User: The target is the TRAM domain of the ribosomal protein uS12 methylthiotransferase RimO from Deinococcus geothermalis: AEKVGRVLDVIIDEFNDDEGDEPGTRLIGRTKGDAPGIDGQVYLYAGDFAGQVKIGDIVQARIEDSDEYDLYGEVIH

My starting design is a 72-residue minibinder: QKRRRRLRREIIKLIVRIIREGRKNLSPDQIERVYDALIILGNEEAAAKLSKPDLWFIKKLIEDILEKAEKQ

Where does it sit?

Expert: Mainly, its fourth helix lies across strands bearing the target's Tyr43, Tyr45 and Tyr72, surrounded by acidic residues. All structures and binding outcomes here are computational estimates, not measurements.

User: Which binds more tightly, the starting binder or its Arg33Met/Phe57Trp/Lys68Ile variant?

Expert: The starting binder, by a wide predicted margin. Its Arg33 and Lys68 pair with target Asp21 and Asp48, while its Phe57 rests against target Arg26, Tyr43, Leu44 and Tyr45. The variant has no reliable pose; losing both salt bridges may be why.

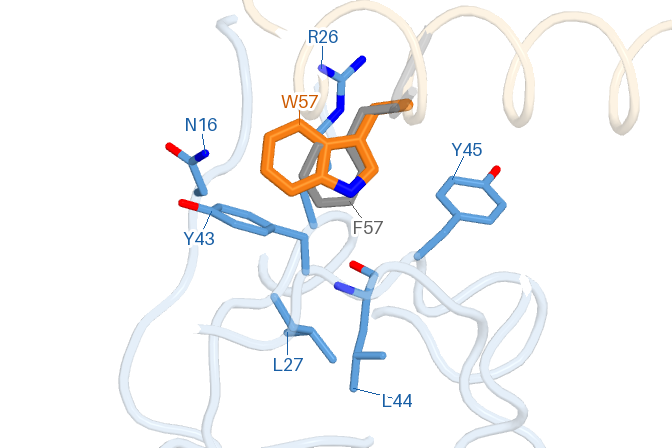
Phe57Trp near target Arg26, Tyr43 and Tyr45, with the old side chain gray, the new orange and target residues blue. In every panel, a dashed line is a polar contact in that particular model; only those that persist from model to model count as bonds in the text.

User: Does Arg3Glu/Arg33Ile/Lys71Ala cost us any binding?

Expert: Yes, a large loss is predicted. In binder helix 1, Glu3 turns a salt bridge with target Asp65 into a likely repulsion. In helix 2, Ile33 drops the links to target Gly20 and Asp21. Binder position 71 makes no lasting contact either way.

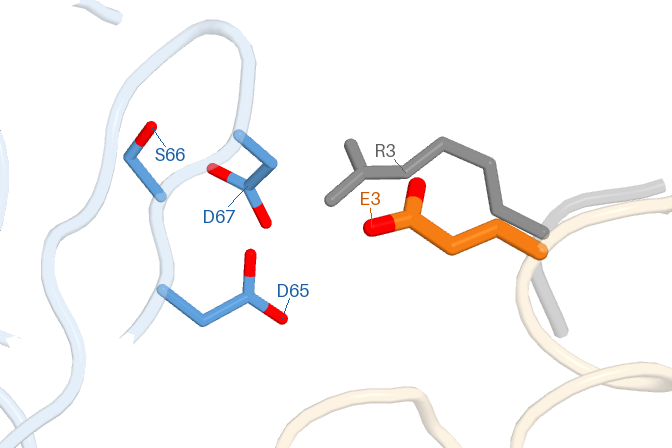
Arg3Glu beside target Asp65, Ser66 and Asp67.

User: If I introduce Arg33Gln/Lys52His/Phe57Gln, does binding go down?

Expert: Yes, predicted binding drops sharply, and placement becomes uncertain. Binder Lys52 normally pairs with target Asp65 and leans on target Tyr72. Giving up two positive charges and an aromatic ring probably suits this acidic, tyrosine-rich site poorly.

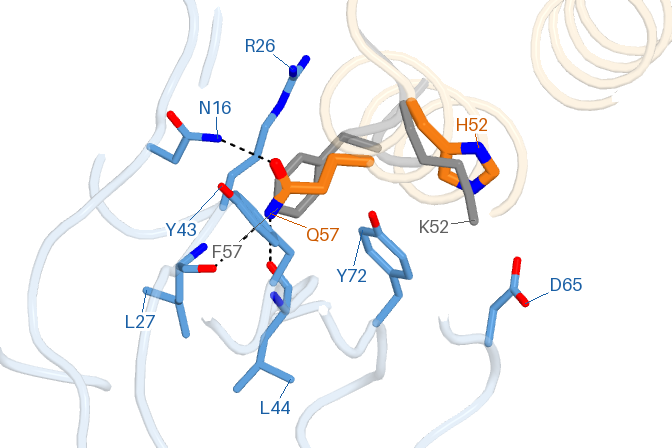
Phe57Gln and Lys52His with target Arg26, Tyr43, Asp65 and Tyr72.

User: Is Arg3Glu/Lys24Asp/Trp56Phe harmful or helpful?

Expert: Very harmful, the predictions suggest. Binder Trp56 covers target Tyr45, Tyr72 and Gly73, whereas binder Lys24 has no stable contact. The added negative charge may be unwelcome, but without a dependable pose the cause stays open.

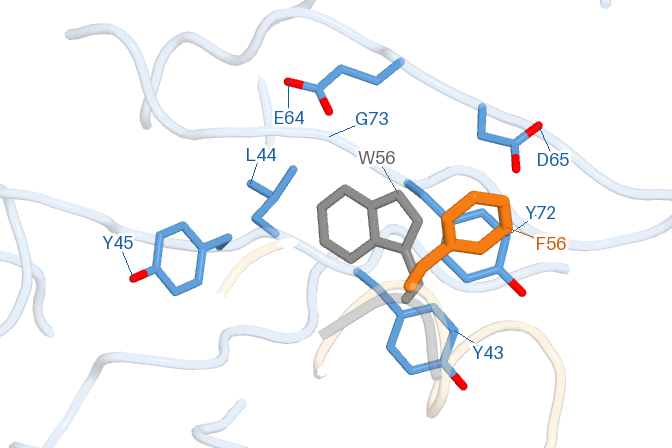
Trp56Phe overlaid on the earlier pose, near target Tyr45, Tyr72 and Gly73.

User: Does Arg3Glu/Arg33Ile/Trp56Phe disrupt association?

Expert: Yes, modelled association is severely disrupted, with no clear docking. Neither Glu3 nor Ile33 can replace the binder's salt bridges to target Asp65 and Asp21. That pair also appears in round two, so Trp56Phe need not be responsible.

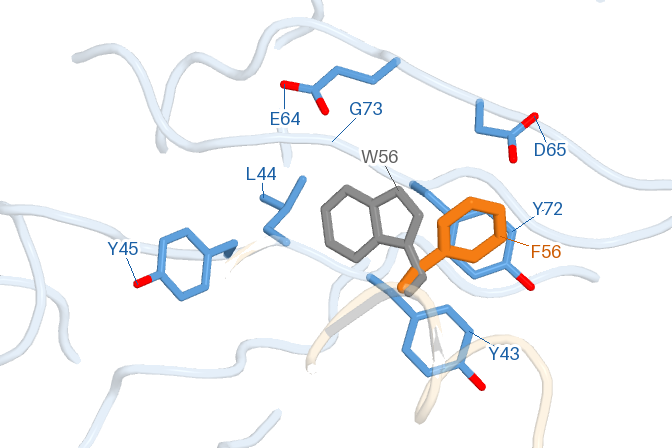
Trp56Phe on the earlier pose, with target Tyr43, Tyr45 and Tyr72.

User: Which binds more tightly, Arg3Asn/Pro53Phe/Lys60Leu or the best design so far?

Expert: The latter is strongly favored in the predictions. Its compact Pro53 nestles against target Tyr43 and Tyr72, and its Lys60 bridges target Glu64 and Glu74. Extra bulk and lost charge could both matter, though the variant cannot be placed reliably.

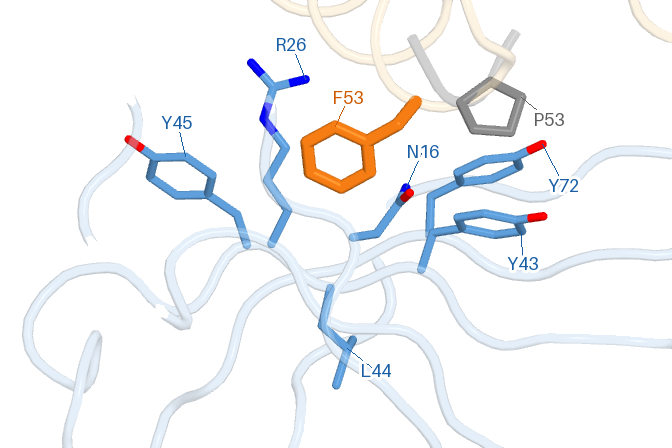
Pro53Phe near target Tyr43, Tyr45 and Tyr72.

User: Does Lys52Asn/Lys60Met/Leu61Met cost us anything?

Expert: Yes, much of the predicted binding. Binder Leu61 only grazes target Tyr45, so the likelier cause is losing the lysines that pair with target Asp65, Glu64 and Glu74. The new contacts are unresolved.

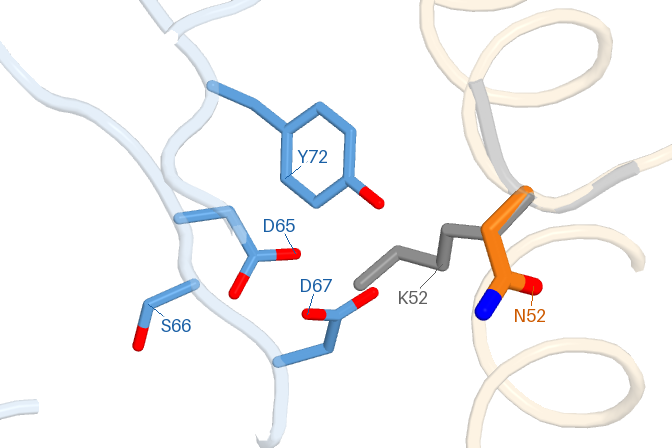
Lys52Asn beside target Asp65, Asp67 and Tyr72.

User: With Arg3Lys/Phe57Tyr/Asp64Leu, does binding go down?

Expert: Yes, it is predicted to fall steeply. Binder Lys3 keeps the charge but loses arginine's hold on target Asp65 and Ser66. Binder Tyr57 gains a hydrogen bond to target Leu27's backbone but leaves target Leu44. Binder Leu64 still touches target Tyr45, without aspartate's hydrogen bond. The losses apparently outweigh the gain.

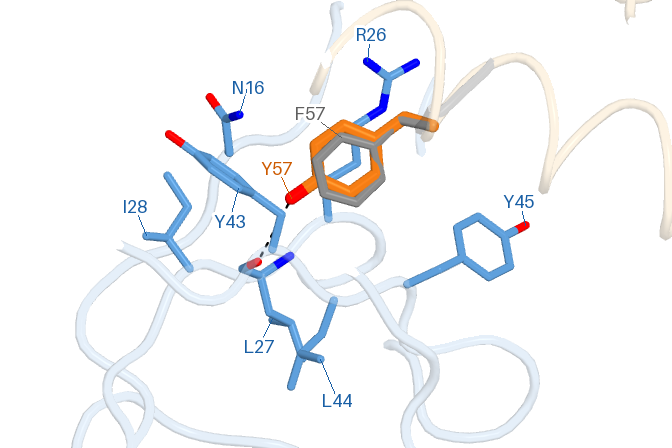
Phe57Tyr among target Arg26, Leu27, Tyr43 and Tyr45.

User: Is Asp36Lys/Trp56Phe/Phe57Trp harmful or helpful?

Expert: Helpful, by prediction, and it becomes the best design so far. Binder Trp57 keeps phenylalanine's contacts, reaches target Asn16 and Ile28, and hydrogen-bonds to target Leu44's backbone, as an indole NH can and a phenyl ring cannot. The smaller binder Phe56 releases target Tyr45 but stays on Tyr72 and Gly73.

Binder Lys60 now also packs against its glutamate partners. Binder position 36 has no stable contact before or after, though lysine may complement the target's negative charge. No single mutation can take the credit.

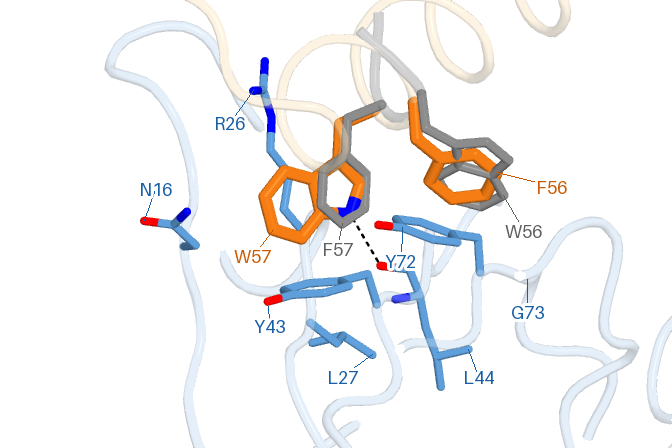
Phe57Trp and Trp56Phe with target Asn16, Arg26, Leu44 and Tyr72.

User: On that new background, does Pro53Asp/Phe56Val/Asp64His disrupt association?

Expert: Yes, predicted association suffers badly, leaving no trustworthy pose. Binder Pro53 and Phe56 both rest on target Tyr72, and a carboxylate and a short valine would probably cover that ring poorly.

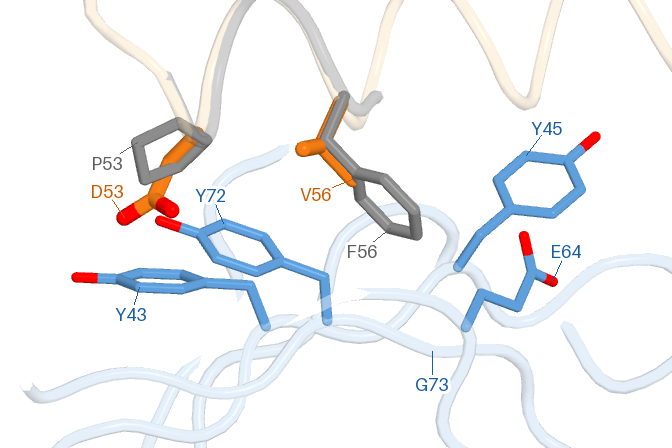
Phe56Val and Pro53Asp on the earlier pose, near target Tyr43, Tyr72 and Gly73.

User: Which binds more tightly, Lys52Val/Phe56Met/Lys60Glu or the best design so far?

Expert: The best design so far, by a large computed margin. Its Lys52 now pairs with target Asp65 and Asp67, which valine cannot do, and binder Glu60 would face target Glu64 and Glu74. Repulsion is plausible, although the variant's placement is uncertain.

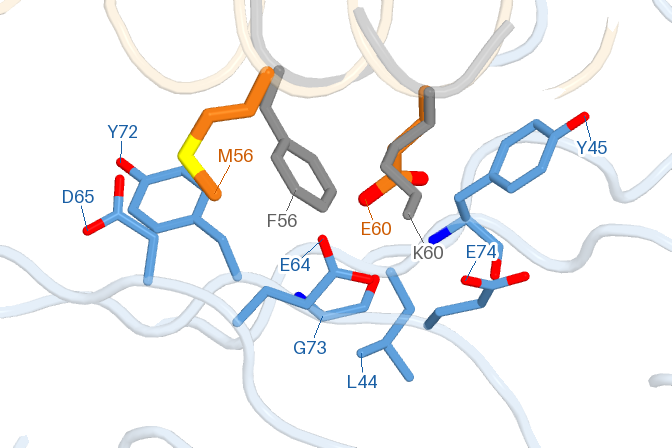
Lys60Glu and Phe56Met on the earlier pose, beside target Glu64, Tyr72 and Glu74.

User: Does Lys52Tyr/Lys60Glu/Leu61Phe cost us binding?

Expert: Yes, the expected loss is heavy. The same two lysines disappear, while binder Leu61, now resting on target Tyr45, grows bulkier. Lost salt bridges again seem a likely cause, but no convincing pose shows what the new rings do.

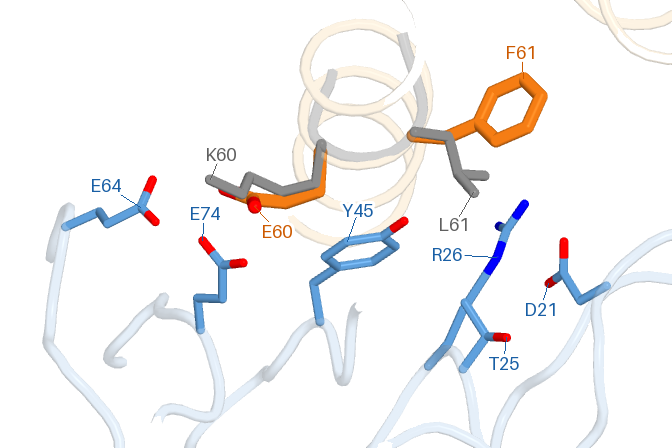
Lys60Glu and Leu61Phe on the earlier pose, with target Tyr45, Glu64 and Glu74.

User: If I introduce Lys52Thr/Trp57Asp/Lys60Met, does binding go down?

Expert: Yes, predicted binding plunges, with no settled arrangement. Aspartate can hardly reproduce binder Trp57's broad packing across target Arg26, Ile28, Tyr43 and Tyr45, and both lysine charges go too.

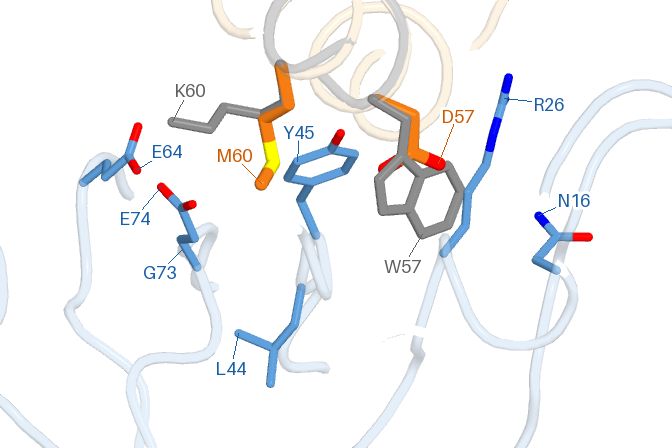
Trp57Asp and Lys60Met on the earlier pose, near target Arg26, Tyr45 and Glu64.

User: Is Ile40Arg/Leu61Glu/Asp64His harmful or helpful?

Expert: Helpful, according to the predictions, so all three mutations carry forward. In binder helix 2, Arg40 pairs with target Asp18, where isoleucine has no lasting contact. Binder His64 trades aspartate's hydrogen bond to target Tyr45 for one to Asp48, and lies against target Tyr45 and Gly47. Binder Lys36 and Asp54 also gain salt bridges to target Asp18 and Arg26, respectively.

Together these gains seem to outweigh the drawbacks: binder Glu61 gives up leucine's packing and sits near target Asp21, while binder Arg40 approaches target Arg26.

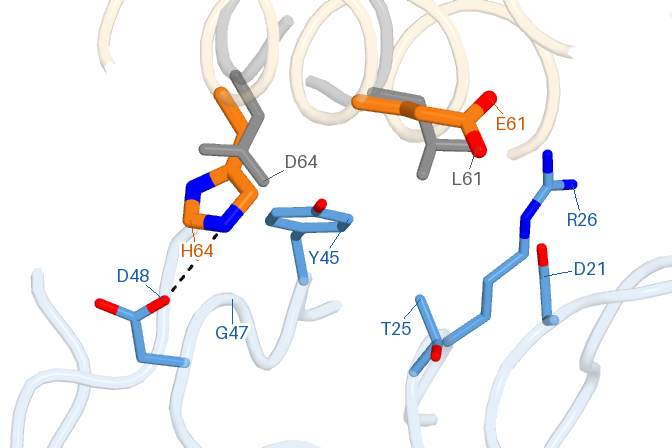
Asp64His and Leu61Glu with target Asp21, Tyr45, Gly47 and Asp48.

User: Does Arg33Asn/Pro53Val/Phe56Thr disrupt association?

Expert: Yes, modelled association is far weaker. Asparagine lacks the reach and charge that binder Arg33 brings to target Gly20 and Asp21, and the other mutations may loosen packing on target Tyr72. No reliable pose separates these effects.

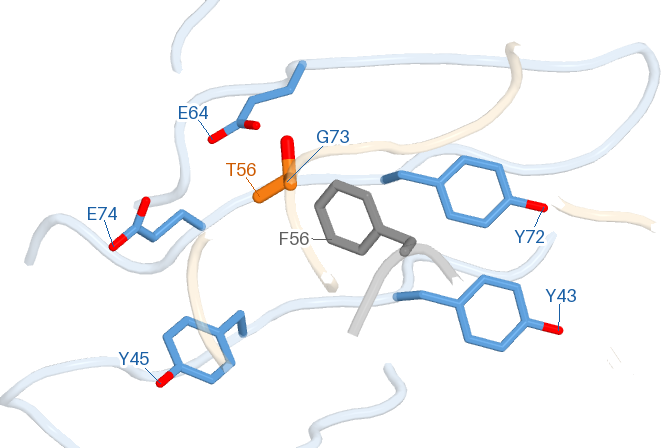
Phe56Thr on the earlier pose, near target Tyr72 and Gly73.

User: Which binds more tightly, Lys52Tyr/Phe56Ile/Lys60Val or the best design so far?

Expert: The best design so far is predicted to bind much more tightly. The variant's contacts are unclear, but it lacks the lysines serving target Glu64, Asp65, Asp67 and Glu74, and the phenyl ring over target Gly73, which plausibly explains the gap.

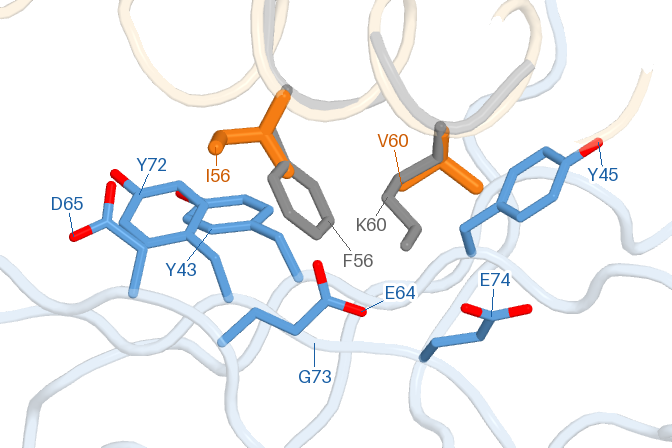
Lys60Val and Phe56Ile on the earlier pose, beside target Glu64, Tyr72 and Glu74.

User: Which design comes out best overall?

Expert: The one carrying Asp36Lys/Ile40Arg/Trp56Phe/Phe57Trp/Leu61Glu/Asp64His: QKRRRRLRREIIKLIVRIIREGRKNLSPDQIERVYKALIRLGNEEAAAKLSKPDLFWIKKEIEHILEKAEKQ

It is predicted to bind far better than the start, with a confidently modelled interface.

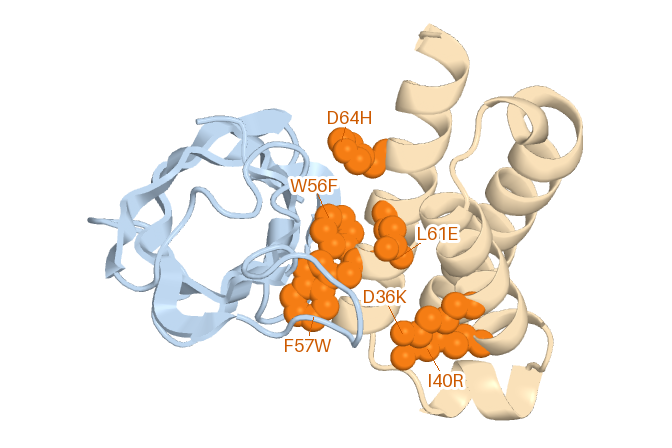
The final complex, with the target pale blue, the binder pale orange and side chains that differ from the start as orange spheres.

User: What does this target want from a binder?

Expert: The predictions favor a nonpolar, largely aromatic center on helix 4: compact Pro53 against target Tyr43 and Tyr72, Phe56 over target Tyr72 and Gly73, and Trp57 packing broadly while hydrogen-bonding to target Leu44's backbone.

Around it, they favor positive side chains. Binder Lys52 meets target Asp65 and Asp67, binder Lys60 meets target Glu64 and Glu74, and binder Lys68, alongside the hydrogen-bonding His64, meets target Asp48. From helix 2, Arg33, Lys36 and Arg40 engage the target loop bearing Asp18 and Asp21. An acid has a place at binder position 54, opposite target Arg26.

They disfavor removing or reversing the charges at binder positions 33, 52 and 60, replacing Pro53, or losing the rings at 56 and 57. Every round combines mutations, so these preferences are inferred, and context matters: Trp56Phe, Phe57Trp and Asp64His each also appear in much poorer variants. The predictions favor them with the surrounding salt bridges and central packing intact.